The binder covers a surface made of a beta strand and the helices and loops around it, on an NTP transferase domain-containing protein from Thermococcus sp.

The target sequence, which may be a single domain of that protein: MAMPKTAVILAAGLGTRMGGKPKGLLKVAGREILYRTMTLLQRNGVERFVIVTNERYAPLYREFLERHGFTAELVINPEPEKGNGHSLHLAKGTVSGKFVLVMSDHVYS

The starting design, a 70-residue minibinder: MRKVRIFLVEIELKDGGPVLIPFLVDDGSSEEELERKKEELAEKMREFMEENPEEFNGSFYVRVLEVYED

The two are predicted to dock like this:
């Protein structure tokens, strides 16, 4: 199955249950959850990543991308309290057509 | 190169999209466990859409797919 070429990662939530850390950057077995997700998507045809985050977490995501050699566009949601729908709304200005949506709060992992 | 299973949720947007949301499936899940997790996922997706009515029309599909890992 071919994935769309673009993925949007919603990562603006403040993660109060996780001690104020971005959930996608928490490690499982020595690797960040987001590392596994992005690697899986790249192997299946995703070429462009857009990460919607907040000002507090943006430096953490930049460091993560740099450390692993990922390229992604960062979009800052200035109102993260409005939730994932608002982040999605902001991201829609950066994409067209079908895209993969990743919610880093991981209701399924 | 290894194949893994994912749930893939395809959701219609009111404007733009559609979007595909991948969820990993635990290795070794029984068919009953897969079906239960699929129902749980469907309920969570309905909640997400209901919380964001400006973005979604409420139509979605959940499929199980094999994709490549590594």
């Amino acid at each position: 199955m071919a994935m769309p070429k673009t993925a949007v990662i919603l990562a603006a939530g403040l993660g109060t249950r996780m001690g104020g850390k971005p959930k996608g950057l928490l490690k499982v077995a020595g690797r960040e959850i987001l590392y596994r997700t992005m690697t899986l998507l790249q192997r299946n045809g995703v070429e462009r990543f857009v990460i919607v985050t907040n000002e507090r977490y943006a430096p953490l995501y930049r460091e993560f991308l740099e450390r692993h050699g990922f390229t992604a566009e960062l979009v800052i949601n200035p109102e993260p309290e409005k939730g994932n729908g608002h982040s999605l709304h902001l991201a829609k200005g950066t994409v067209s057509g079908k895209f993969v949506l990743v919610m880093s709060d991981h209701v399924y992992s | 190169m290894r194949k893994v299973r994912i749930f893939l949720v395809e959701i219609e947007l009111k404007d733009g999209g559609p979007v595909l949301i991948p969820f990993l499936v635990d290795d070794g899940s029984s068919e009953e466990e897969l079906e239960r997790k699929k129902e749980e996922l469907a309920e969570k997706m309905r909640e997400f859409m209901e919380e964001n009515p400006e973005e979604f029309n409420g139509s979605f599909y959940v499929r199980v797919l094999e994709v490549y890992e590594d």

The binder's second strand pairs with the target strand at Phe99 and Leu101. Its first helix and the following loop meet the target from Asn84 to Lys92, and its tail reaches target Leu40 and Asn44. All structures and effects on binding here are a prediction model's presumably sensible guesses, and none has been measured.

What happens when binder Leu20, in the pairing strand, changes to Phe?

Result: The mutant scores above the starting design and becomes the current lead. Phe20 keeps the backbone hydrogen bonds to target Phe99 and Leu101, still rests on Pro4 and Lys98, and now also reaches Met1. The ring's broader coverage probably outweighs some packing lost elsewhere.

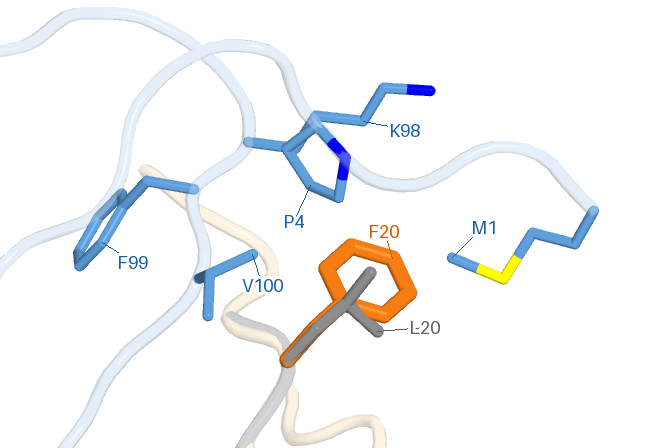
Leu20 to Phe, with the old side chain gray, the new one orange, and target Met1, Pro4, Lys98, Phe99 and Val100 blue. In every panel, a dashed line is a polar contact in that particular model; only those that persist from model to model count as bonds in the text.

How does the design respond to changing Phe20 to Ser?

Result: It comes out behind in the prediction, so Phe20 stays. Serine makes the same backbone hydrogen bonds but gives up the packing against target Met1, Pro4 and Lys98. Taken together, Ser, Leu and Phe suggest that this site rewards a large nonpolar side chain on top of strand pairing.

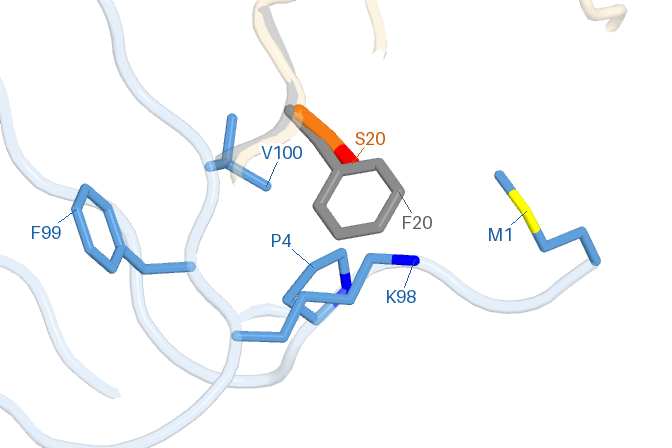
Phe20 to Ser, beside target Met1, Pro4, Lys98, Phe99 and Val100.

What about Val67 to Ile together with Tyr68 to Asn, in the binder's third strand?

Result: The modelled interface improves, and both replacements are carried forward. Ile67 touches target Leu40 as well as Asn44, whereas valine in the current lead reaches only Asn44. Position 68 retains its backbone hydrogen bond to target Asn44. Isoleucine's extra carbon may help, but neither replacement is tested alone.

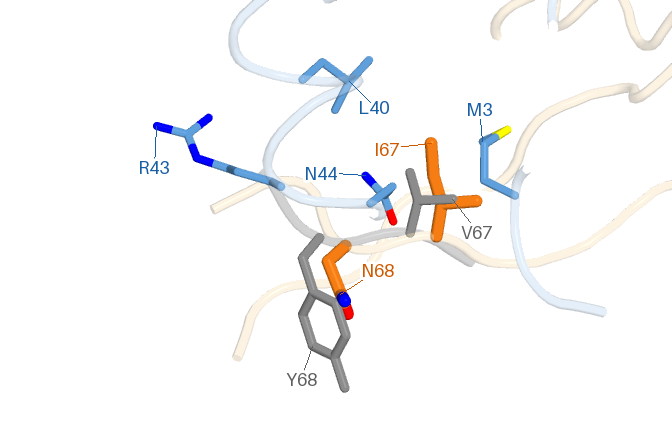
Val67 to Ile and Tyr68 to Asn, with target Met3, Leu40, Arg43 and Asn44.

Back in the pairing strand, what does Ile21 to Met do?

Result: It is predicted to boost binding, and Met21 joins the current lead. Both side chains lie against target Leu101, and elsewhere binder Glu55 regains contact with target Leu88. Flexible, unbranched methionine may settle more comfortably here, though the contacts reveal little difference.

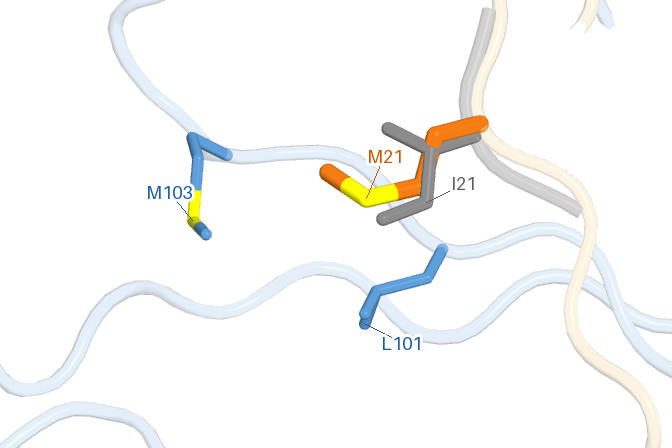
Ile21 to Met, near target Leu101 and Met103.

One residue along, how does Pro22 to Val fare?

Result: This mutant scores far below the current lead. Proline nestles against target Val100, Val102 and Tyr108, with a backbone hydrogen bond to Tyr108, while valine only grazes Leu41, Val100 and Leu101. Binder Pro18 also loses its backbone pairing with target Phe99. Since valine is nonpolar too, proline's shape and rigidity seem to matter.

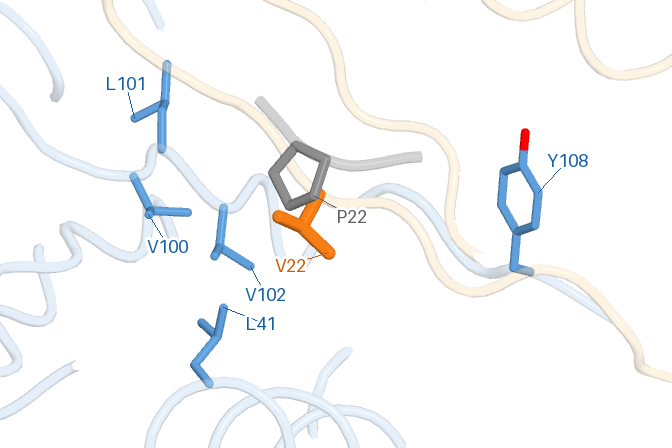
Pro22 to Val, among target Leu41, Val100, Leu101, Val102 and Tyr108.

In the binder's tail, what follows from Glu69 to Val?

Result: The prediction is about level, and Glu69 is retained. Glutamate has a backbone hydrogen bond to target Arg43 and a hydrogen bond to Ser109; valine instead leans on target Leu40. The polar contacts lost and the nonpolar contact gained may roughly cancel.

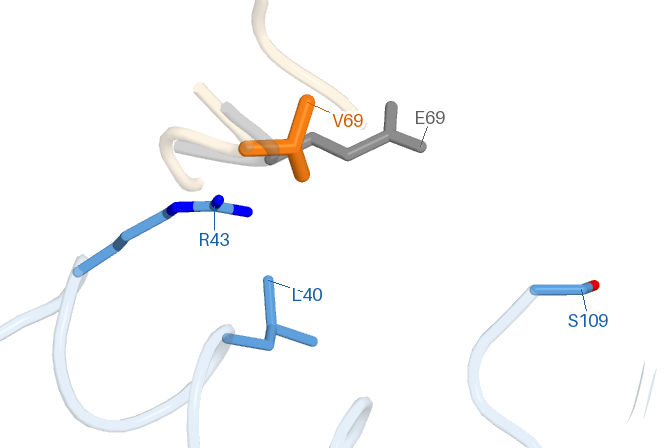
Glu69 to Val, with target Leu40, Arg43 and Ser109.

What is the effect of Asp70 to Glu at the binder's C terminus?

Result: Predicted binding hardly moves, so Asp70 remains. Either acid only brushes target Arg43, and lengthening the side chain while keeping its charge creates no firm contact.

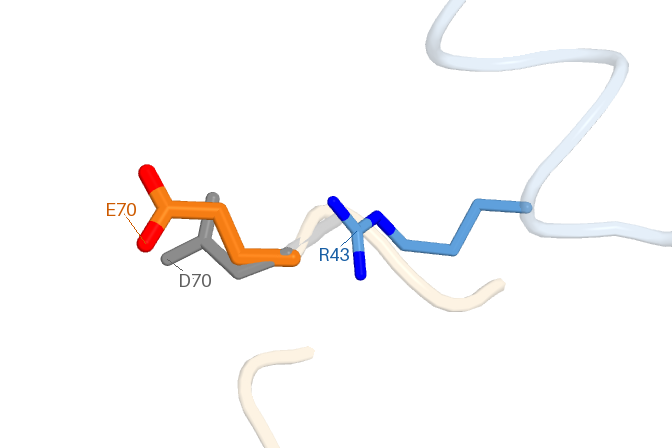
Asp70 to Glu, next to target Arg43.

How does the third strand respond to Ile67 to Asp?

Result: The modelled interface deteriorates sharply. Aspartate gives up isoleucine's packing against target Leu40 and Asn44, and binder Asn68 loses its backbone hydrogen bond to that same Asn44. A short, charged group that prefers water is probably a poor match for this partly nonpolar helix face.

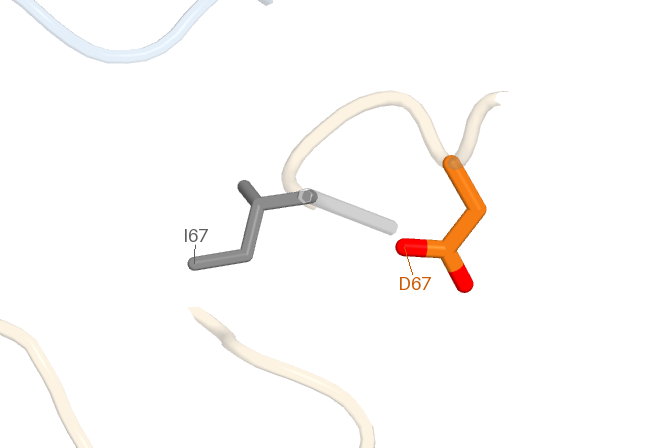
Ile67 to Asp, with the old binder laid onto the new pose and no target residue close enough to draw.

In the binder's first strand, what comes of Leu8 to Thr?

Result: The mutant is a much poorer predicted binder. Leu8 only skims target Met1 and Met3, and threonine makes no lasting contact, a difference too small to explain the outcome. Leucine may support the binder's own fold, but that is conjecture.

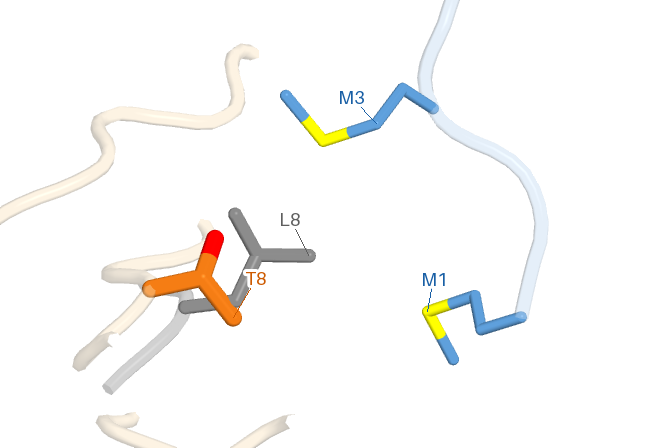
Leu8 to Thr, with target Met1 and Met3.

What about Asn52 to His, in the loop after the binder's first helix?

Result: It scores on a par with the current lead, which keeps Asn52. Both residues sit against target Gly85 and hydrogen-bond to its backbone. Histidine also touches target Asn84 without evident benefit, suggesting that the shared interaction with Gly85 is what counts.

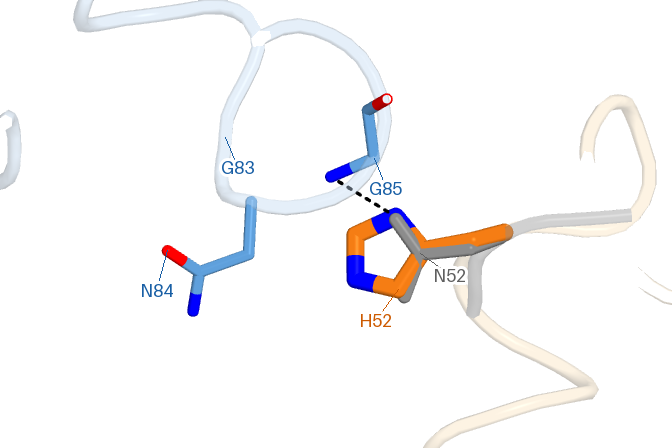
Asn52 to His, alongside target Gly83, Asn84 and Gly85.

How does the binder fare with Pro22 to Lys combined with Leu65 to Trp in its third strand?

Result: The pair comes out far behind in the prediction. Trp65 rests on target Met1, which leucine scarcely reaches, but Lys22 abandons proline's contacts and only skirts target Met103 and Asp105. The binder shifts, losing contacts with target Lys92 and Phe99. The valine mutant makes the loss of proline a likely cause, although the two replacements cannot be separated here.

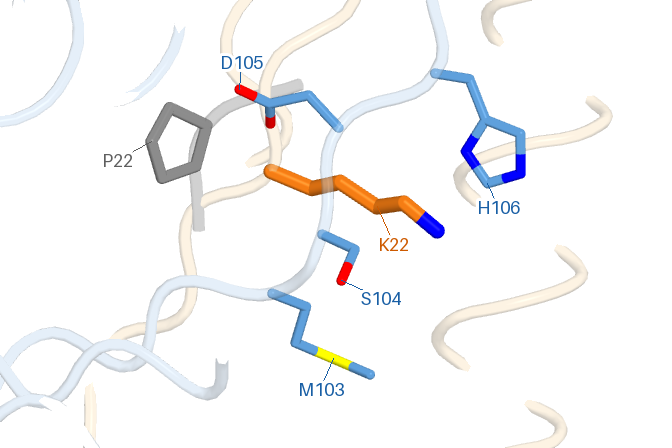
Pro22 to Lys, with the old binder laid onto the new pose, near target Met103, Ser104, Asp105 and His106.

Within the binder's first helix, what does Phe48 to His do?

Result: It is predicted to diminish binding greatly. Phenylalanine presses against target Met103, whereas histidine finds no stable partner, and binder Asn52 and Glu55 lose their hold on target Gly85. A smaller, more polar ring apparently cannot stand in for phenylalanine beside the greasy methionine.

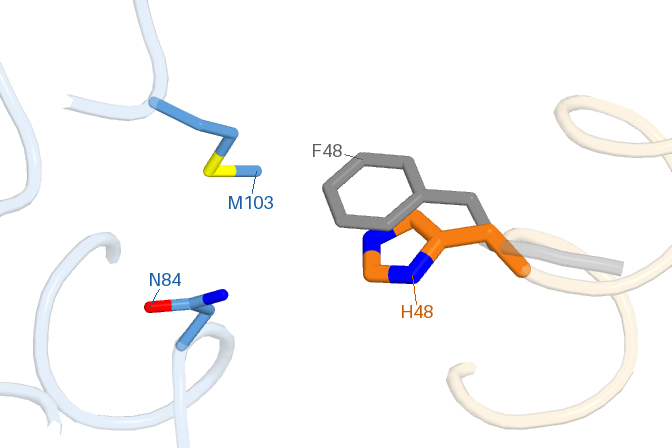
Phe48 to His, with target Asn84 and Met103.

What happens to the pairing strand with Met21 to Gln?

Result: The mutant falls far below the current lead in the prediction. Glutamine leaves target Leu101 for Val102 and Met103, hydrogen-bonding to the Met103 backbone. The binder moves, making new contacts at target Val107 while losing others at Lys92 and Phe99. Ile and Met both stay on target Leu101, so a nonpolar side chain here probably helps keep the strands aligned.

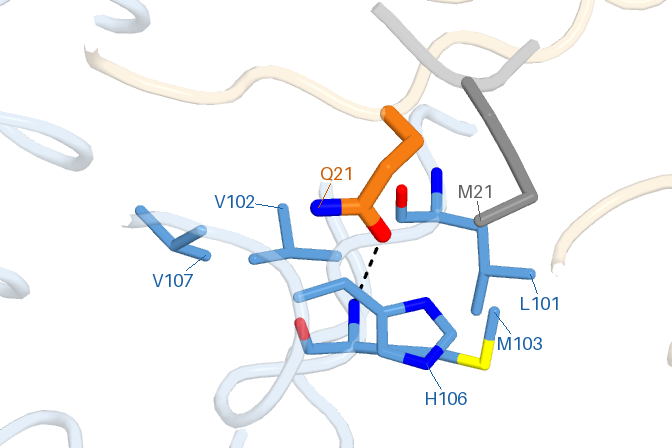
Met21 to Gln, among target Leu101, Val102, Met103, His106 and Val107.

How do Phe48 to Val in the binder's helix and Glu55 to Gln in the adjoining loop work out together?

Result: They make a far poorer predicted binder. Val48 fails to reach target Met103. Gln55 still touches target Leu88, but loses Gly85 and His89 and trades the salt bridge with Lys92 for a hydrogen bond. Binder Asn52 again detaches from target Gly85, echoing the His48 mutant, though either replacement could contribute to the drop.

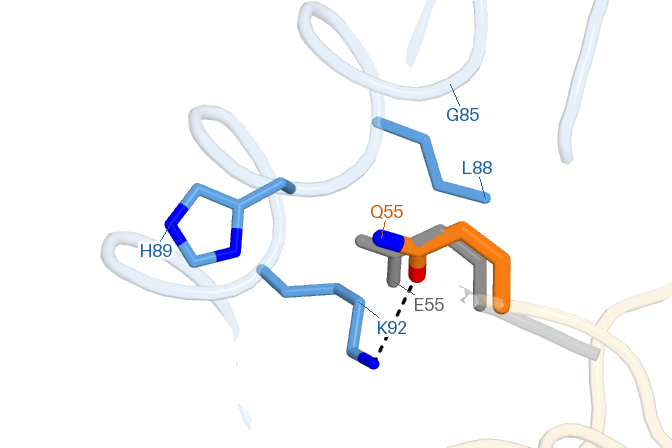
Glu55 to Gln, facing target Gly85, Leu88, His89 and Lys92.

In the loop before the binder's pairing strand, what follows from Asp15 to Glu?

Result: The modelled interface is essentially unchanged, and Asp15 stays. Both residues hydrogen-bond to target Lys92 through their backbone, which plausibly makes side-chain length unimportant.

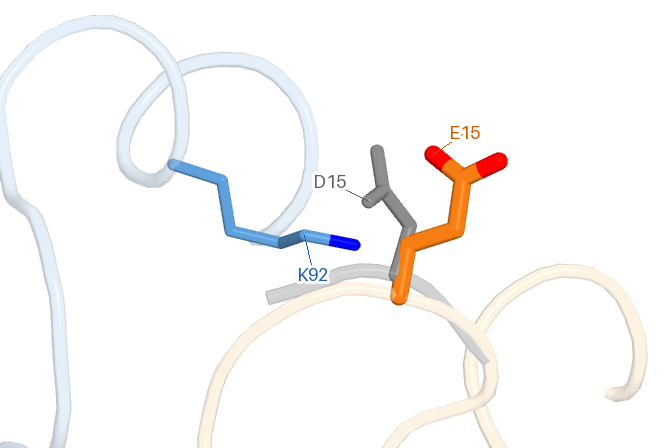
Asp15 to Glu, beside target Lys92.

What does Phe56 to Trp do in the loop after the binder's helix?

Result: This mutant scores below the current lead. Tryptophan keeps the contact with target Leu88 and adds Leu101, but binder Leu13 and Asp15 lose their contacts with target Lys92, and binder Glu55 comes off Leu88. The bulkier ring may gain its extra contact by displacing its neighbours.

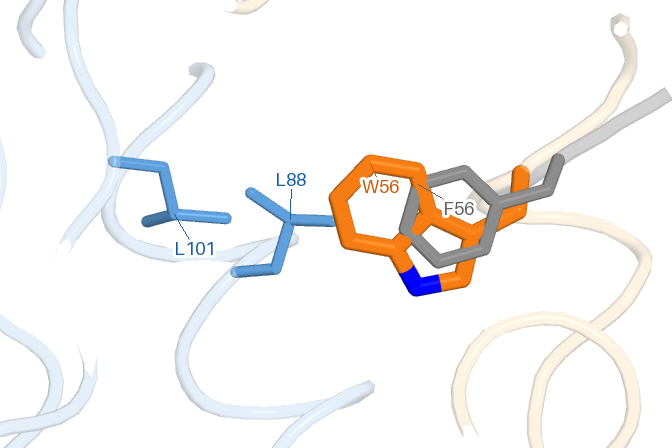
Phe56 to Trp, with target Leu88 and Leu101.

How does Asp26 to Pro fare, in the loop after the binder's pairing strand?

Result: It comes out ahead in the prediction and is kept. Neither residue has a persistent contact with the target, so the contacts do not explain the gain. Proline might stiffen the loop in a useful shape.

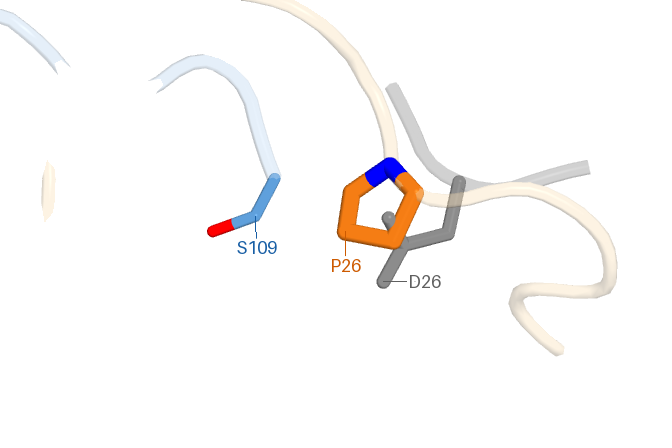
Asp26 to Pro, with target Ser109.

This mutant is the best design overall and a far better predicted binder than the start. It carries Leu20 to Phe, Ile21 to Met, Asp26 to Pro, Val67 to Ile and Tyr68 to Asn.

Its sequence: MRKVRIFLVEIELKDGGPVFMPFLVPDGSSEEELERKKEELAEKMREFMEENPEEFNGSFYVRVLEINED

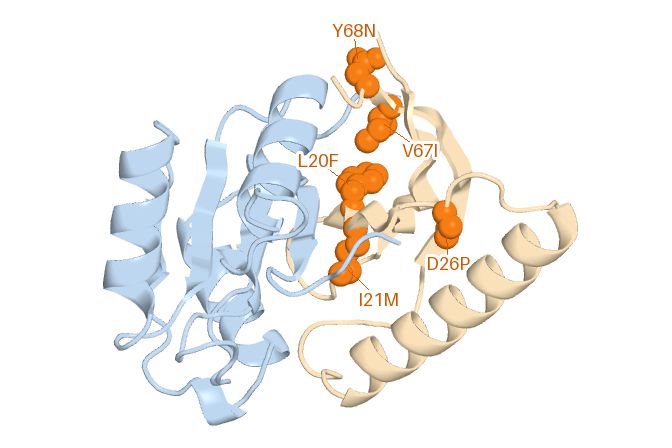
The whole final complex, with the target pale blue, the binder pale orange, and side chains that differ from the start as orange spheres.

For this target, the predictions favor a binder strand that pairs with target Phe99 and Leu101 and carries well-fitted nonpolar side chains: a large ring at binder position 20, methionine at 21 and proline at 22. Around that strand they favor binder Phe48 against target Met103, Phe56 against target Leu88, and Ile67, adopted together with Asn68, against target Leu40 and Asn44. The preferred polar contacts are a hydrogen bond from binder position 52 to target Gly85 and, less certainly, a salt bridge from binder Glu55 to target Lys92. Binder Leu8 and Pro26 are favored for unclear reasons, while positions 15, 69 and 70 tolerate the replacements tried.

The predictions argue against small or polar residues at the binder's nonpolar anchors 20, 21, 48 and 67, against giving up Pro22, and against extra bulk at 56. A new contact seems to be worth little if it costs the binder its hold on target Lys92 and Phe99.